Student: The target is an anti-sigma factor from Acidimicrobiia. The site is a mostly helical surface where acidic side chains surround hydrophobic patches.

Its sequence is: MSEHPTAESGPPQRTVGLEIPAEFRFVSMARVAAASLAAELDPAIDDLEDLRVAVNELVGILVEAAEGGTILIRMWIEERTIHVSGRCLGEWAPTEPDQLARRILDATVDHHEIGDGAFRMLTHLSAE

The starting nanobody is: QVQLVESGGGLVQAGGSLRLSCAASGFTVGNFNMAWYRQAPGKEREWVAAIIYGMDYTKYADSVKGRFTISRDNAKNTVYLQMNSLKPEDTAVYYCYVGLTLGYWGQGTQVTVSA

In silico complex, binder last:
């Protein structure tokens, strides 16, 4: 009879989400979104550039792994740390990052994980 | 088919400069991460510099930062490594590499820096 709405656990506040086609020409949208979110913290220029590079690499790896379909990207800030995650929503093939991609990611973000059609990253944004 | 051909190596005195070229065929350099690596005798191959797909951002190994510059010319489908203030420890075979997926190596060009 009576139905009480289930209280949902709240998502992280100020989460930005986007869904892009799994095609290289759309990777720049993820870069722009991440940079725009990070800019609210007035970060050091080098940190902002590193973030753009890392998002470019991680989303690009998912685009390469995807067999069509779309990529769901979520990003949010906790204090001065930006988090970005991505996931293939359609079919995907395992594609391992090559040695260059791993080096770039190691040099641009504090932590990253990638595999099984998904990635997570986080990095601290230093104040100017 | 993918091919990378390095050129521009040679013998140079310490403090001198060289510009390496990597001519690519079978793909467009602007669409892929491109990098230079080097291997000195008896050592493992090490990363030197990279230029990032879709962006004009570059990254360098600490040992060459401020002295080396990677660039690309999409019209010539070529990547360059400008090497300034060369030191004897820069002596190595320099390899061009194309990444983003499991990538391809060039055959290398020898750079020798004499004291």

Tutor: All structures and outcomes here come from comparing computed interfaces, with nothing measured. Numbering is sequential along each chain and follows no antibody scheme.

Student: In CDR3, binder Tyr97 hydrogen-bonds to target Asp98 and rests against Gln99 and Leu100. What does Tyr97→Leu do?

Tutor: The modelled interface deteriorates sharply, leaving no reliable pose. Leucine lacks the ring and hydroxyl, so hydrophobicity alone seems insufficient.

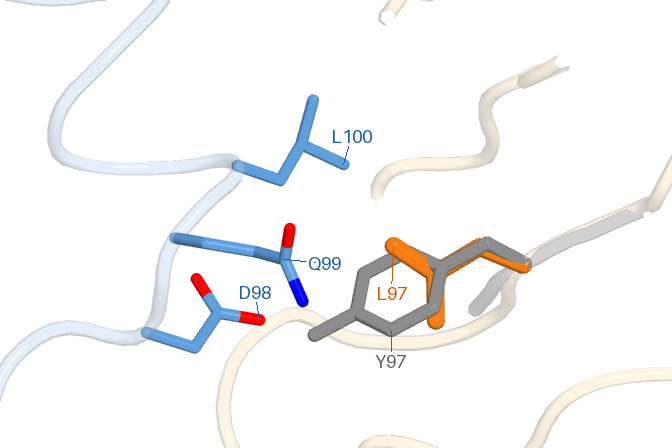
Tyr97→Leu near target Asp98, Gln99 and Leu100, with the old side chain gray, the new orange and target residues blue. Dashes in these pictures mark polar contacts in a single prediction; a bond that most other predictions lack is treated as absent in the text.

Student: And Tyr97→Thr, facing those same residues?

Tutor: It underperforms badly in silico, and its placement is uncertain. Threonine's hydroxyl probably cannot reach as far.

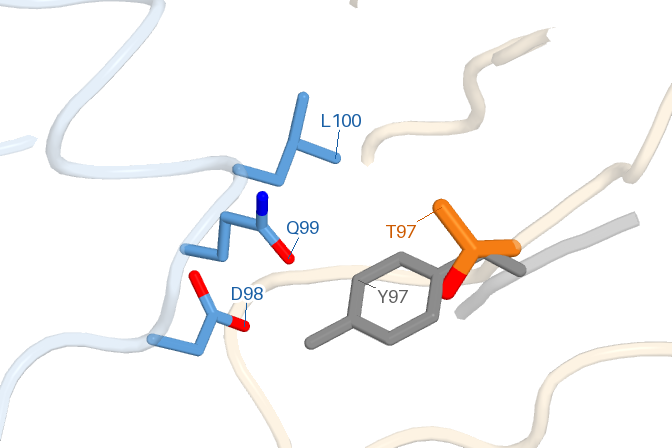
Tyr97→Thr near target Asp98, Gln99 and Leu100.

Student: In CDR2, Met55 lies against target Arg31, Arg52, Val53 and Asn56. What about Met55→Arg?

Tutor: It is predicted to be damaging. Arginine forms a salt bridge with target Glu49, but methionine's packing disappears, and binder Tyr53 loses target Phe24 and Asn56. These losses apparently outweigh the bridge and some new packing elsewhere.

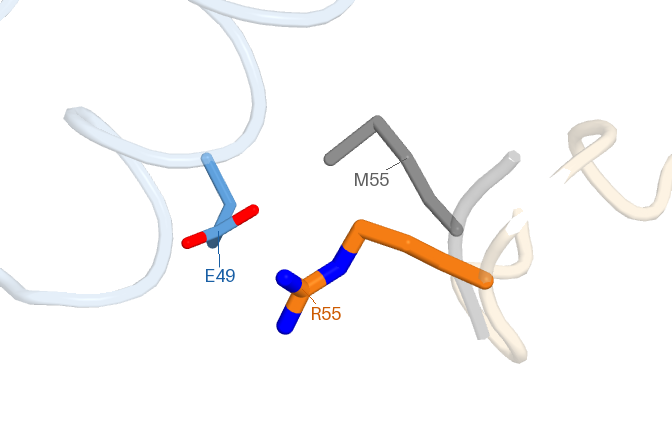
Met55→Arg near target Glu49.

Student: CDR3's Gly99 only grazes target Asp98 and Leu100. How does Gly99→Ser fare?

Tutor: It is predicted to be tolerated but no better, so glycine stays. Serine hydrogen-bonds to target Asp98 and touches Leu100, while binder Thr101's backbone bonds to target Glu64. Extra contacts need not bring a gain.

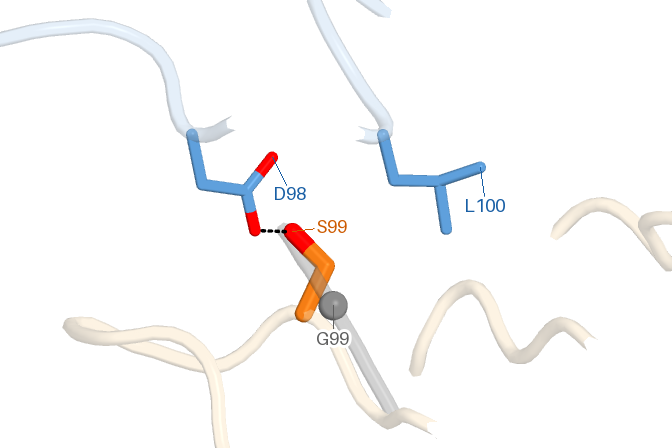
Gly99→Ser near target Asp98 and Leu100.

Student: The binder's own Leu100, in CDR3, hydrogen-bonds through its backbone to target Asp98. What happens with Leu100→Pro?

Tutor: This mutant underperforms in silico. It makes a backbone-to-backbone bond with target Asp98, but proline's rigidity and missing amide hydrogen may suit the loop poorly.

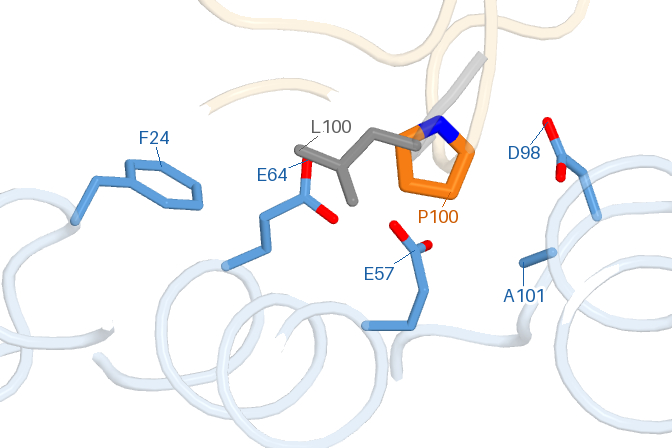
Binder Leu100→Pro near target Glu57, Glu64 and Asp98.

Student: What about Tyr97→Gly, removing the side chain that meets target Asp98, Gln99 and Leu100?

Tutor: The modelled interface deteriorates, and no dependable pose emerges. Losing the ring probably matters, though the contacts don't explain why glycine costs less than leucine or threonine.

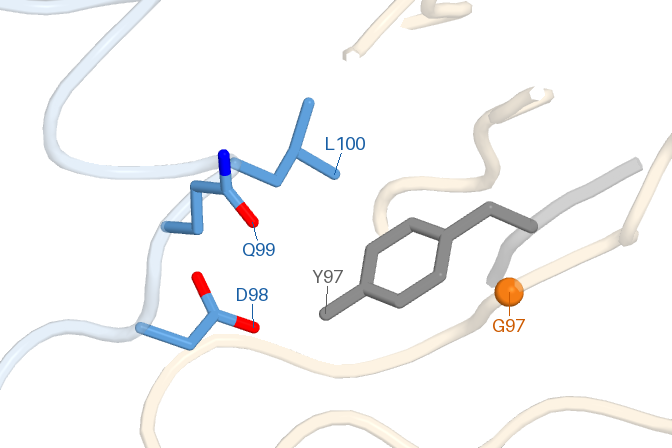
Tyr97→Gly near target Asp98, Gln99 and Leu100.

Student: CDR2's Tyr53 leans on target Phe24, with a backbone hydrogen bond to Asn56. And Tyr53→Leu?

Tutor: That substitution is predicted to be damaging. Leucine scarcely reaches either residue, perhaps because it is too short.

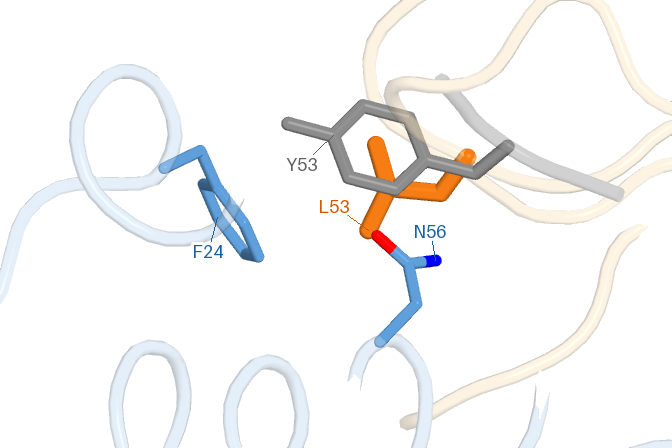
Tyr53→Leu near target Phe24 and Asn56.

Student: How does Met55→Gln do among target Arg31, Arg52, Val53 and Asn56?

Tutor: It underperforms severely in silico and cannot be placed with confidence. Glutamine is similar in length but polar, suggesting that methionine's nonpolar character matters.

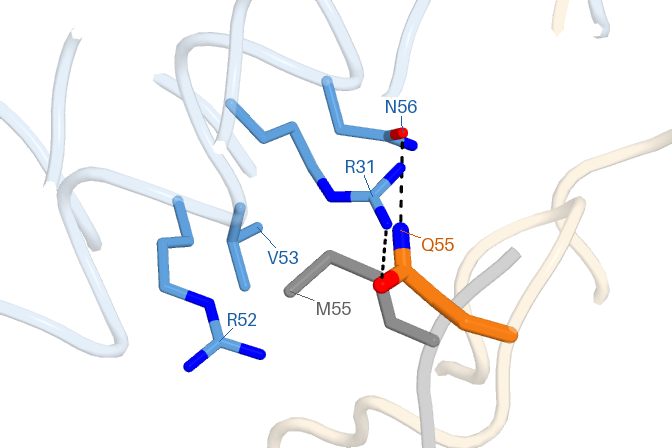
Met55→Gln near target Arg31, Arg52, Val53 and Asn56.

Student: Back at the backbone bond to target Asp98, what does binder Leu100→Gly do?

Tutor: The modelled interface improves, making this the best design so far. The bond persists, so contacts don't explain the gain. Glycine may let the loop settle more comfortably, which would also fit proline's result.

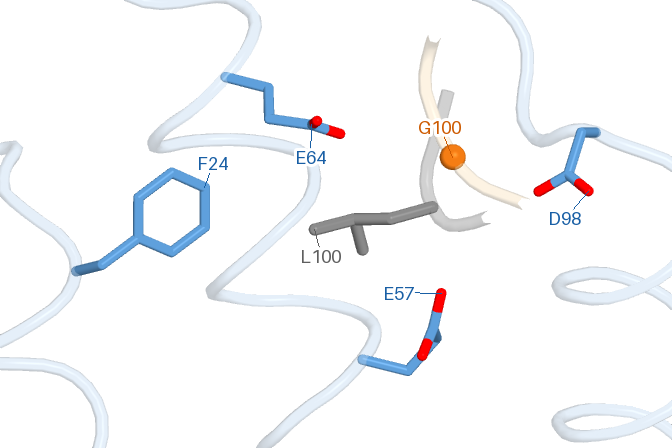
Binder Leu100→Gly near target Glu57, Glu64 and Asp98.

Student: With Gly100 carried forward, what about Ile52→Asp/Tyr97→His? CDR2's Ile52 touches target Val53 and Ile104, while Tyr97 meets target Asp98, Gln99 and Leu100.

Tutor: The pair is predicted to be very damaging, and the pose becomes unreliable. A charge against hydrophobic residues could be costly, as could the smaller ring, but their effects cannot be separated.

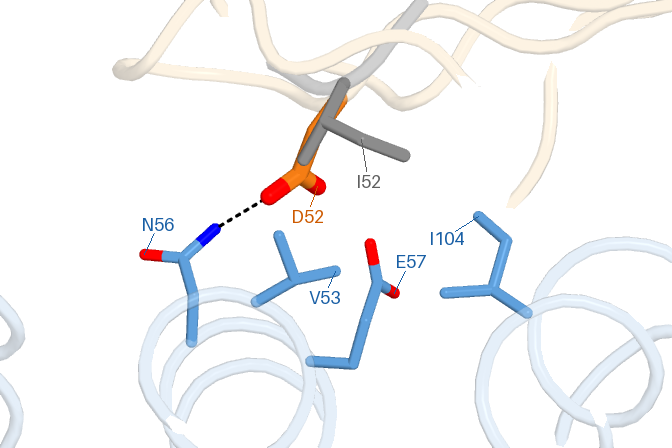
Ile52→Asp near target Val53, Asn56, Glu57 and Ile104.

Student: CDR1's Ala35 sits against target Leu100. What follows from Ala35→Val?

Tutor: A large deterioration of the modelled interface, with no trustworthy pose. Valine's branch may crowd a tight spot.

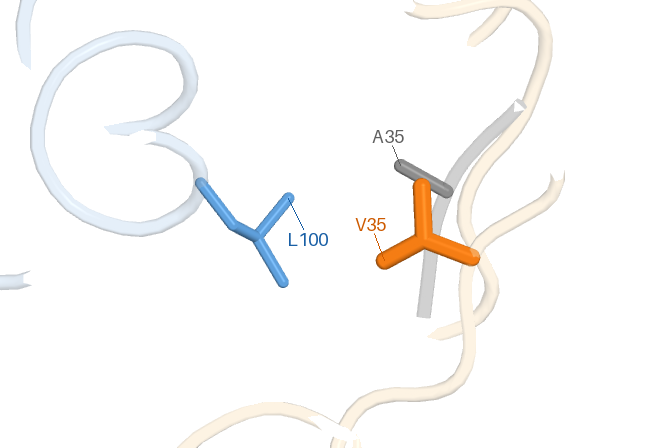
Ala35→Val near target Leu100.

Student: And Tyr53→Arg, where tyrosine meets target Phe24 and Asn56?

Tutor: It outperforms the best design so far in silico and is kept. Arginine preserves both contacts, touches target Gly60 and forms salt bridges with Glu57 and Glu64, although binder Tyr57 loses a hydrogen bond to target Asp50. A long stem with a positive tip likely suits this hydrophobic patch and its acidic rim.

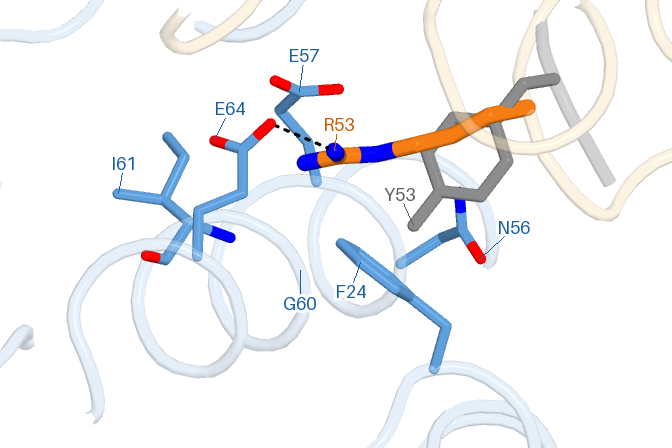
Tyr53→Arg near target Phe24, Asn56, Glu57 and Glu64.

Student: Starting from those contacts, what does Arg53→Thr do?

Tutor: The modelled interface deteriorates, so arginine stays. Threonine makes no lasting target contact, presumably lacking both reach and charge.

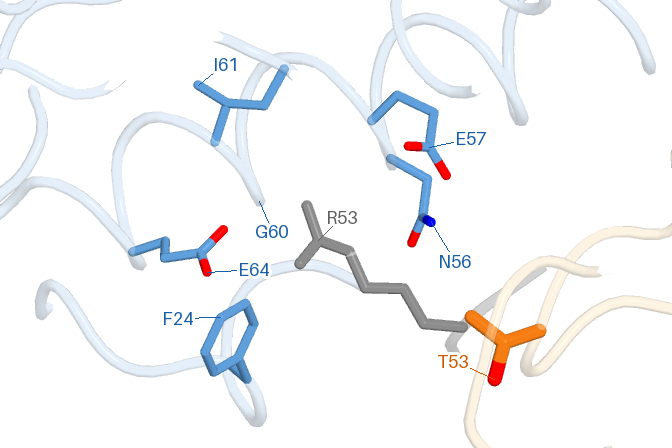
Arg53→Thr near target Phe24, Asn56, Glu57 and Glu64.

Student: CDR2's Tyr57 now touches target Val53, and CDR3's Thr101 touches target Glu64. How about Tyr57→Ser/Thr101→His?

Tutor: Together they are predicted to be advantageous, and both carry forward. Ser57 hydrogen-bonds to target Glu49, His101 has no persistent partner, and binder Tyr97 shifts its hydrogen bond from target Asp98 to Gln99. Serine's bond may help, but neither substitution is assessed alone.

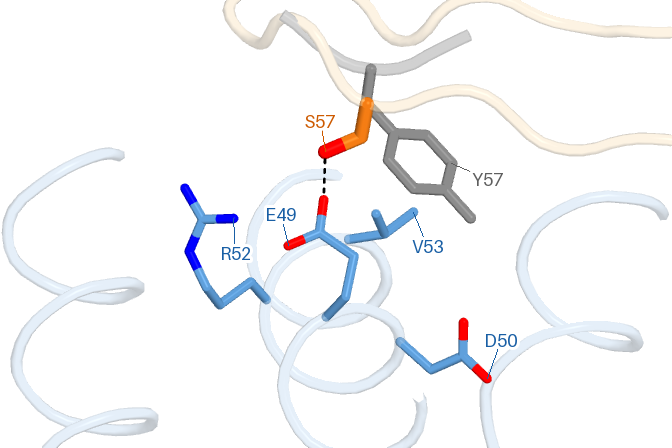
Tyr57→Ser near target Glu49, Asp50, Arg52 and Val53.

Student: What about Gly99→Arg, where glycine brushes target Asp98 and Leu100?

Tutor: In silico, it underperforms by a wide margin. Arginine forms a salt bridge with target Asp98, and binder Tyr97's hydrogen bond returns there, but binder Gly100 loses its backbone bond. The added bulk may displace the loop.

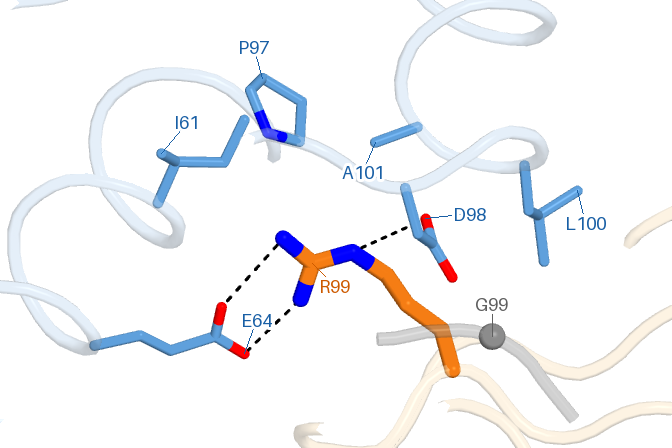
Gly99→Arg near target Glu64, Asp98 and Leu100.

Student: And Ala35→Tyr/Gly99→Ser, changing the alanine against target Leu100 and that same glycine?

Tutor: The modelled interface deteriorates greatly. Tyr35 touches target Leu100 and Ile104, but binder Asn33 loses both, and binder Ile52 loses target Val53. Ser99 only skims target Asp98. Serine alone is tolerated in the starting design, so tyrosine's bulk is the likelier cause.

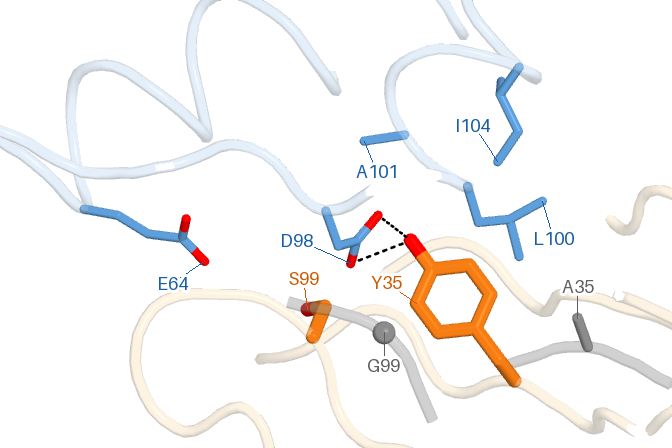
Ala35→Tyr/Gly99→Ser near target Asp98, Leu100 and Ile104.

Student: Which design ranks highest overall?

Tutor: The one carrying Tyr53→Arg/Tyr57→Ser/Leu100→Gly/Thr101→His. It far outperforms the start in silico, with a confidently predicted interface.

Its sequence is: QVQLVESGGGLVQAGGSLRLSCAASGFTVGNFNMAWYRQAPGKEREWVAAIIRGMDSTKYADSVKGRFTISRDNAKNTVYLQMNSLKPEDTAVYYCYVGGHLGYWGQGTQVTVSA

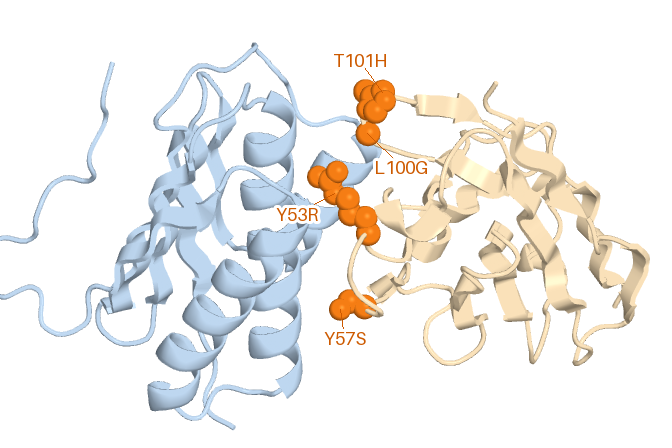
The final complex, with the target pale blue, the binder pale orange and side chains differing from the start as orange spheres.

Student: So what does this target want from a binder?

Tutor: The predictions favor close nonpolar packing: aromatic Tyr97 and small Ala35 against target Leu100, Ile52 against target Val53 and Ile104, and flexible Met55 beside target Val53. Framework Trp47 rests on target Arg103.

Around that core, they favor polar partners for the acids: long, positive Arg53 for target Glu57 and Glu64, and Gly100's backbone for target Asp98. Ser57 reaches target Glu49, though it is supported only together with His101. Binder Asn33 and Lys59, never varied, pair with target Glu57 and Asp50 respectively.

On the binder, they disfavor bulk at 35 or 99, proline at 100, shorter side chains at 53, polar or charged replacements at 55, and losing tyrosine at 97. A new salt bridge appears worthwhile only where the existing packing and backbone bonds survive.